# An antibody against a helical face of CsgE

Let's begin with a leucine. It sits on a helix of CsgE, an accessory protein of bacterial curli secretion, with charged residues nearby and an antibody Fv gathered around it. Every structure and outcome we discuss is a model's prediction, not an experimental result.

Here is the target: MLKKLILLVLLFTPVSQADEIELGGMVLDRTISRFGKDFFFYYTSYWRDIPSTNGITVVIHEQVYPQAGTYLWVEMEQTKIFQTYFGRRQNDVKKMAEKAILISINEVARVKADSVFDTPQDNNF

And here is the starting antibody: VH: QVQLVESGGGSVQPGRSLRLSCEASGFEFRFAIMHWVRQPPGKGLEWVSSILPLSLSTAYADSVKGRFTISRDNARNSLYLQMNSLRLEDTAFYYCAKFAYFRDSGTFVIKYWGQGTLVTVSS VL: QSVLTQPPSASGTPGQRVTISCSGSSSNIGGNNVYWYQQLPGTAPKLLIYRTNKRPSGVPDRFSGSRSGTSASLAISGLRSEDEADYYCAATDIDDDYIYVFGTGTKVTVL

Structure prediction before any mutation:
């Protein structure tokens, strides 16, 4: 891990490595199963297109129940914004990641706007 | 405030094509979930098609699959419906519509509508 | 393929309560994914109820929604002349929130 960071700095340019890490929001992988890893893969591929995510942390959690399936939830800034339960037979992990990212787009807007939302309320996304 | 303005309606013969446009303003169009909903004169509402942002999925009613194509141009804040192989039963007012997000329930729902544009298919 | 079925008409006098039923299936109405729209003559639909029983801001509390099994209901209490309109239920697919089905519509007449 440290060697990869050093190698990246050596290969491209030296100067702005620390600032590069602070660009955009973070998505942390706490998934366990193949379904969780696939969800994380799709989610992060979409996350990069959301603007103004710097300073926002997302955590993707999973609780696996070996005989029943998995419970997966997405936490943004310590708030659960999306949850789903995958049975032993999964339909479409990509569709679930799409739903989570649509919710994430709206929640990023709310977090940046800092509590302007009323309930019930919509936003301009 | 959200505004949606449809255009491109008209009269055409069966088998021909027509393209509808919807000009959007008052929101970040590129992240919006957009829809076409139609209503034959004097009849009920029928969902036609939806398009998700970020080059995500599109969806179509069975009655229009293979004939209609929904698309968007985020630079122009425009939604489109390309209608090919038009049939008599496609005669309707066509509404451009937008989802709203309600945080209290994590719900997306069609809330914003244009005024509609009339498509008439007749011989 | 599913169609949400509504009575074609309903009526009441001012001040009365009118209810409108909406029948569907487990693939659409089986959850809290039911919506109601009001369409005044010559206008676009207006959202009255989302997620079975919730009202957006600006909708009076005399409009209420409920669900039981695969059927939903809109109630209009304290009926007023401005409530004369067409009313549509709608539902999303249980897995895909952007796939819609609308009800057949109910014309409410205020006598």

Numbering runs sequentially along each chain. Antibody residues are marked heavy or light, and unmarked ones belong to the target. Our leucine is L102, surrounded by heavy I33, L52, P53, L56 and F108. Each trial is compared with the parent sequence, the best design so far.

## Heavy CDR3 and its surroundings

For this binder, heavy R103D is predicted to hinder binding. The arginine forms a salt bridge with E107 but lies near the positive R110. Aspartate pairs with R110 instead and hydrogen-bonds to the Q121 backbone. Apparently that does not make up for losing the arginine's reach to E107.

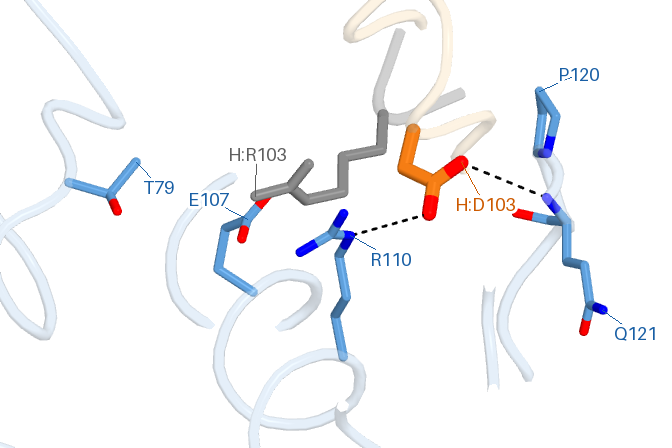
Heavy R103D near E107, R110 and Q121, with the old side chain gray, the new one orange and target residues blue. These views use one predicted model apiece and draw its polar contacts as dashes; the text goes by what most predictions agree on, which may be fewer bonds.

With heavy R30K/Y101K, the modelled association deteriorates sharply. Heavy R30, in CDR1, only grazes P51, while heavy Y101 rests against N106 and hydrogen-bonds to E107. The variant cannot be placed reliably, so we have no new contacts to read.

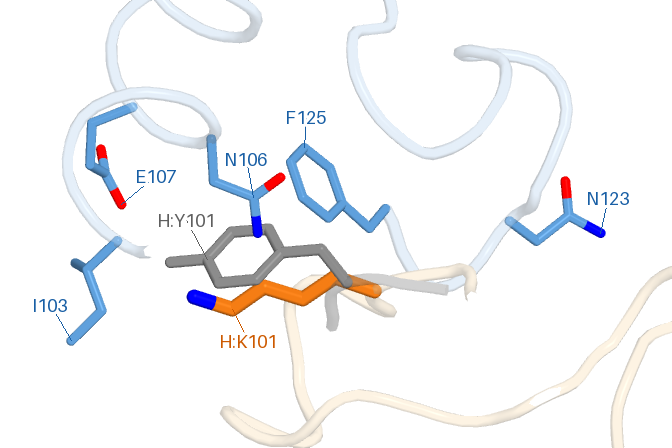
Heavy Y101K with I103, N106 and E107.

If we apply heavy A100Q/G106Q, predicted binding goes up. Heavy position 100 moves its contact from D122 to N124. At heavy 106, where glycine makes no lasting contact, glutamine lies against strand residue I81 and hydrogen-bonds to its backbone. That foothold may outweigh losses elsewhere, including heavy Y112's bond to D122, though we cannot separate the mutations. Both enter the parent sequence.

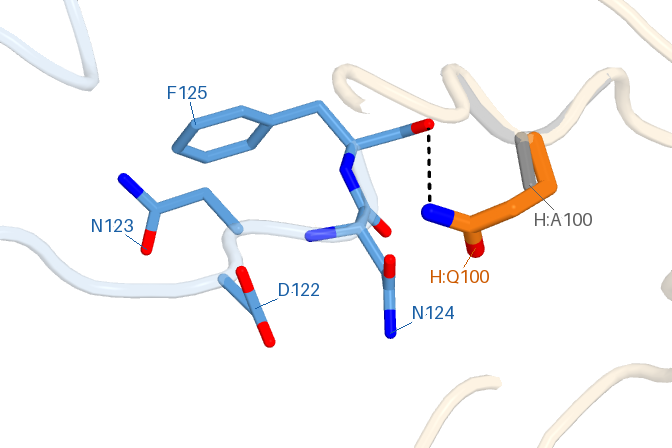
Heavy A100Q beside target residues D122 to F125.

Note that heavy Q106T with light D95S is expected to leave the complex about as strong. Threonine trades the I81 contacts for I103, light position 95 skims K95 either way, and light Y98 reaches L102. The new contacts perhaps offset the old, and the parent sequence stays.

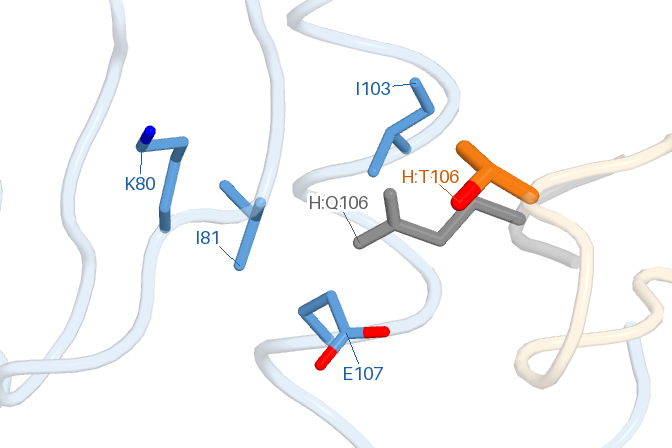
Heavy Q106T with I81, I103 and E107.

Applied to this binder, heavy K98F/R103G is predicted to be detrimental. Heavy K98 gives up its hydrogen bond to the F125 backbone, heavy R103 loses its E107 salt bridge, and neither replacement holds a contact. The pose shifts, bringing heavy S105 against N106 and E107 but breaking heavy Y101's bond to E107. This fits a useful role for the arginine, without isolating it.

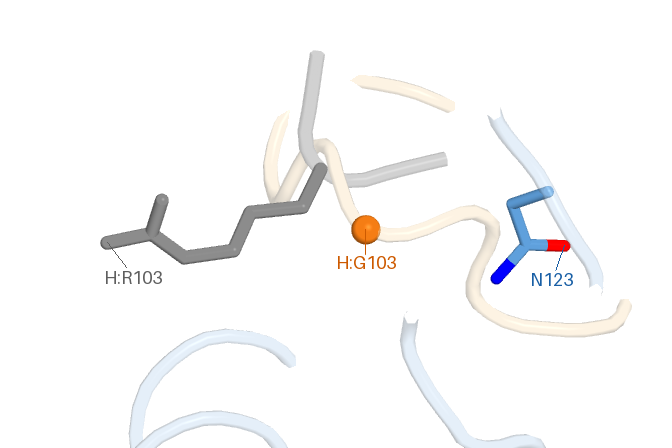
Heavy R103G near N123, with the old binder laid onto the new pose.

In the heavy F31Y/Y101K variant, predicted recognition is far poorer. Heavy F31 normally covers P51 and I105, and heavy Y101 engages N106 and E107. Again no dependable pose emerges. Lysine at heavy 101 is the common suspect, although it never appears alone.

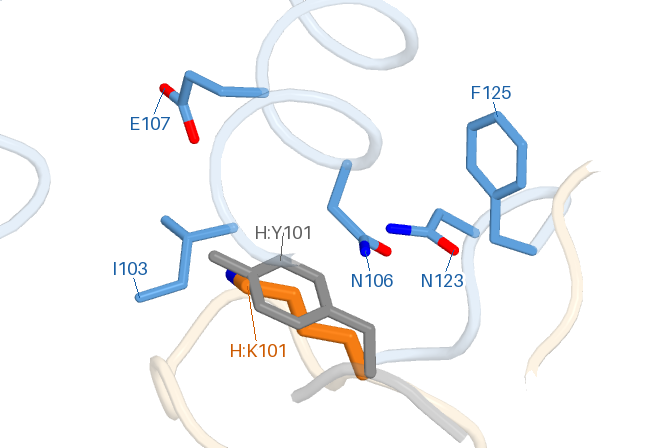
Heavy Y101K with I103, N106 and E107.

For this binder, heavy Q100L/Y101M greatly hinders predicted binding. Leucine drops the N124 contact. Methionine touches L102 and N106 but has no hydroxyl to offer E107. The pose moves, and heavy Q106 leaves I81. I infer that the tyrosine's ring and hydroxyl help position this loop.

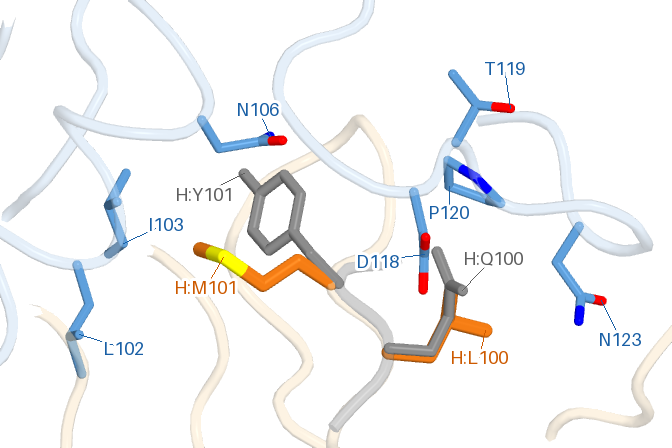
Heavy Q100L/Y101M with L102, I103 and N106.

## Heavy CDR2 and the contacts around L102

With heavy L52Y/F102M, the computed association seems to hold. Tyrosine only brushes L102, where leucine sits snugly, and methionine loses phenylalanine's faint contact with N124. Heavy Q106's bond to I81 also goes. The contacts do not explain this tolerance, and we keep the parent sequence.

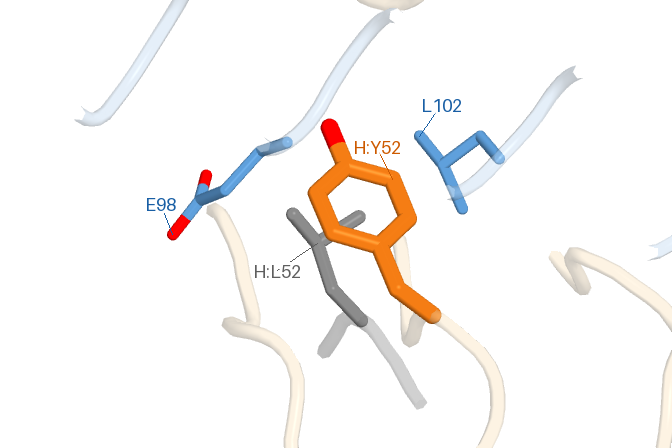
Heavy L52Y beside E98 and L102.

If we combine heavy F31L with light D96M, binding is expected to rise. The CDR1 leucine keeps P51 and I105 and also touches F125. In light CDR3, methionine still lies along K95, without the salt bridge. Perhaps nonpolar contact with the lysine's carbon chain serves as well as an exposed ion pair, but either mutation could supply the gain. We carry both forward.

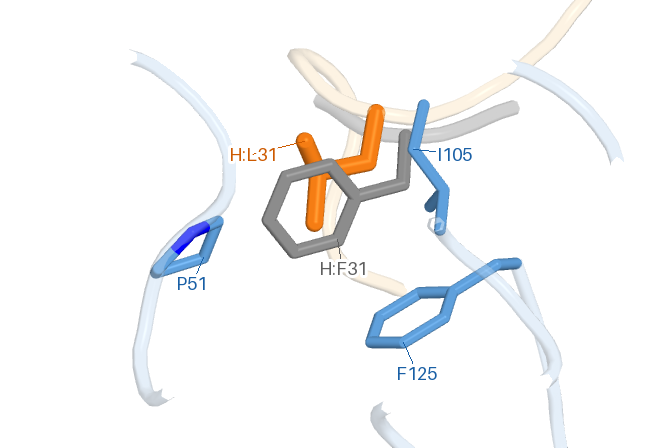
Heavy F31L with P51, I105 and F125.

Heavy L52N with light D95S is expected to weaken the complex severely. Asparagine just skims E98 and L102, while light position 95 trades a marginal contact with K99 for one with K95. The loop's contacts rearrange: heavy S55 meets Y46 and E98, but heavy L54 leaves D49 and heavy L56 leaves Y46.

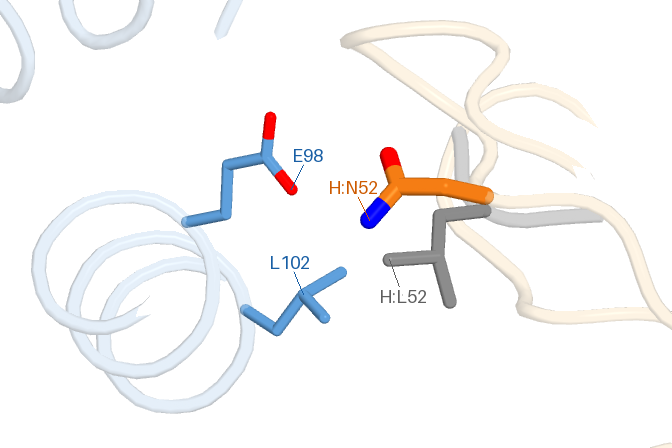
Heavy L52N beside E98 and L102.

Applied here, heavy L54I/S57V is predicted to harm binding. Isoleucine retains D49 and I105 and adds Y46, which heavy L56 loses. Valine cannot reproduce serine's hydrogen bond to E98, a plausible cost, though not an isolated one.

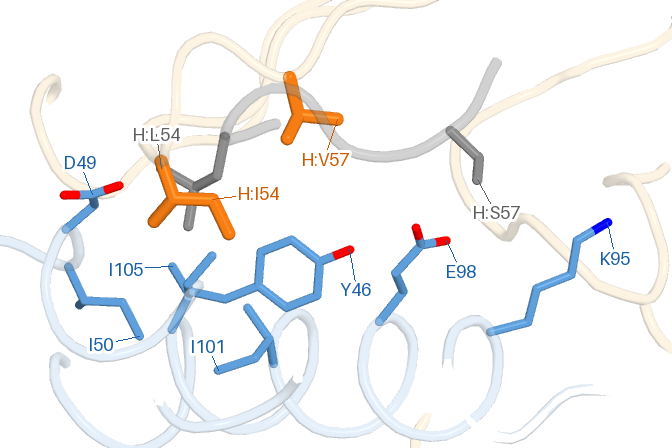
Heavy L54I/S57V with Y46, D49, E98 and I105.

In the heavy F27Y/L56R variant, modelled recognition is poorer. Either ring at heavy 27 scarcely reaches N124. Heavy L56 spans Y46, E98 and L102, whereas arginine finds no stable partner, even with E98 nearby. Heavy L52 and S55 pick up contacts, but these seemingly cannot replace the leucine's nonpolar cover.

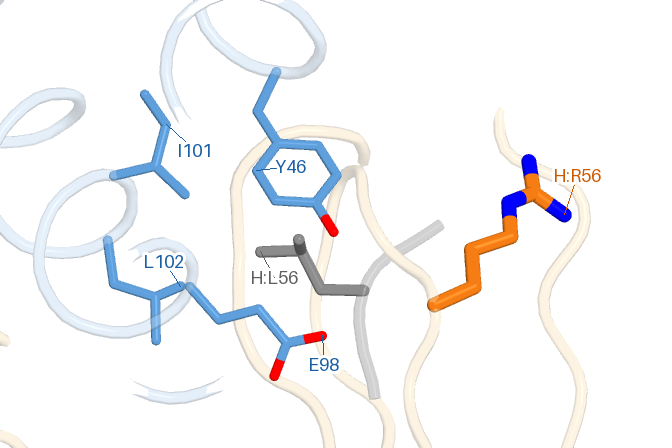
Heavy L56R with Y46, E98 and L102.

For this binder, heavy L52N alone strongly hinders predicted binding, so the earlier drop needs no help from light D95S. Close contact with L102 fades. Since tyrosine also loosens that contact yet is tolerated in its pair, the likelier problem is a small polar amide in a hydrophobic setting.

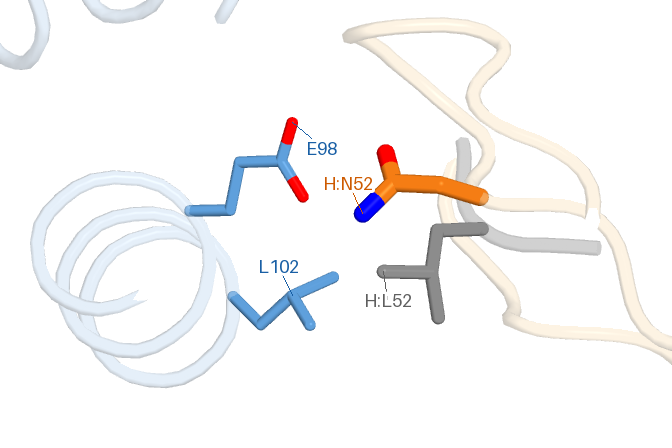
Heavy L52N beside E98 and L102.

## The base of heavy CDR3

With heavy F99V, the predicted association improves. Phenylalanine only grazes F125, and valine makes no persistent target contact. Elsewhere, heavy Q106 gains I103 and heavy F108 gains K99, suggesting that the smaller side chain lets the loop settle against the helix. We keep it.

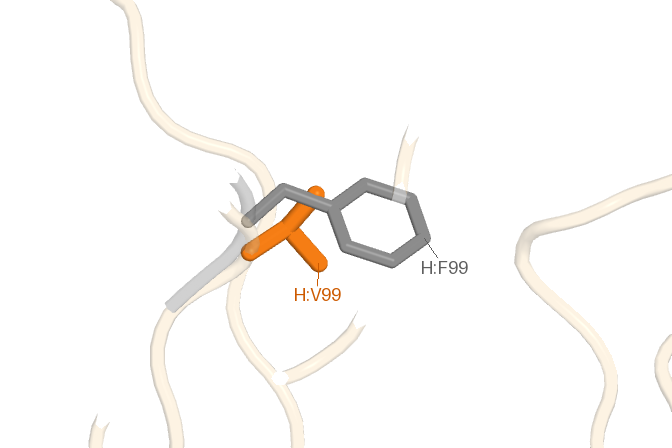
Heavy F99V, with no target residue close enough to be drawn.

## What CsgE wants

Our best design carries heavy F31L/F99V/A100Q/G106Q and light D96M. It has a confidently modelled interface and is predicted to bind far better than the start.

Its sequence is: VH: QVQLVESGGGSVQPGRSLRLSCEASGFEFRLAIMHWVRQPPGKGLEWVSSILPLSLSTAYADSVKGRFTISRDNARNSLYLQMNSLRLEDTAFYYCAKVQYFRDSQTFVIKYWGQGTLVTVSS VL: QSVLTQPPSASGTPGQRVTISCSGSSSNIGGNNVYWYQQLPGTAPKLLIYRTNKRPSGVPDRFSGSRSGTSASLAISGLRSEDEADYYCAATDIDMDYIYVFGTGTKVTVL

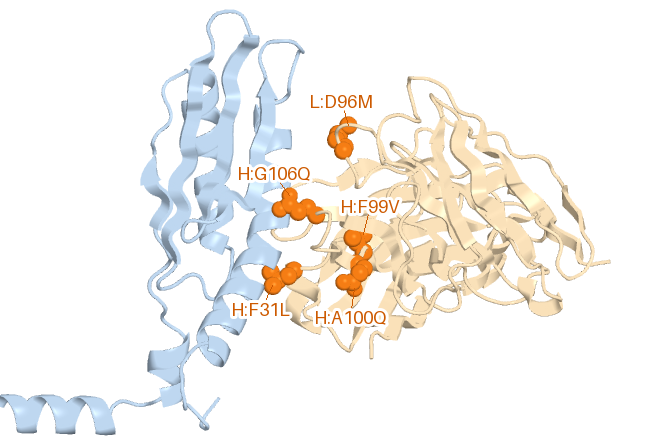
The final complex, with the target pale blue, the binder pale orange and side chains that differ from the start as orange spheres.

The predictions favor hydrophobic cover around L102, from leucines at heavy 52 and 56 alongside heavy I33, P53 and F108. Leucines at heavy 31 and 54 extend that cover to I105.

Around this center, they favor serine at heavy 57 for E98, and tyrosine at heavy 101 and arginine at heavy 103 for E107. The best design also has glutamine at heavy 106 for the I81 backbone, methionine at light 96 along K95, aspartate at light 97 for K99, and a compact valine at heavy 99.

They argue most directly against asparagine at heavy 52 and aspartate at heavy 103. On the less certain evidence of paired mutations, they also discourage replacing heavy Y101, putting a charge at heavy 56, or removing the hydroxyl at heavy 57.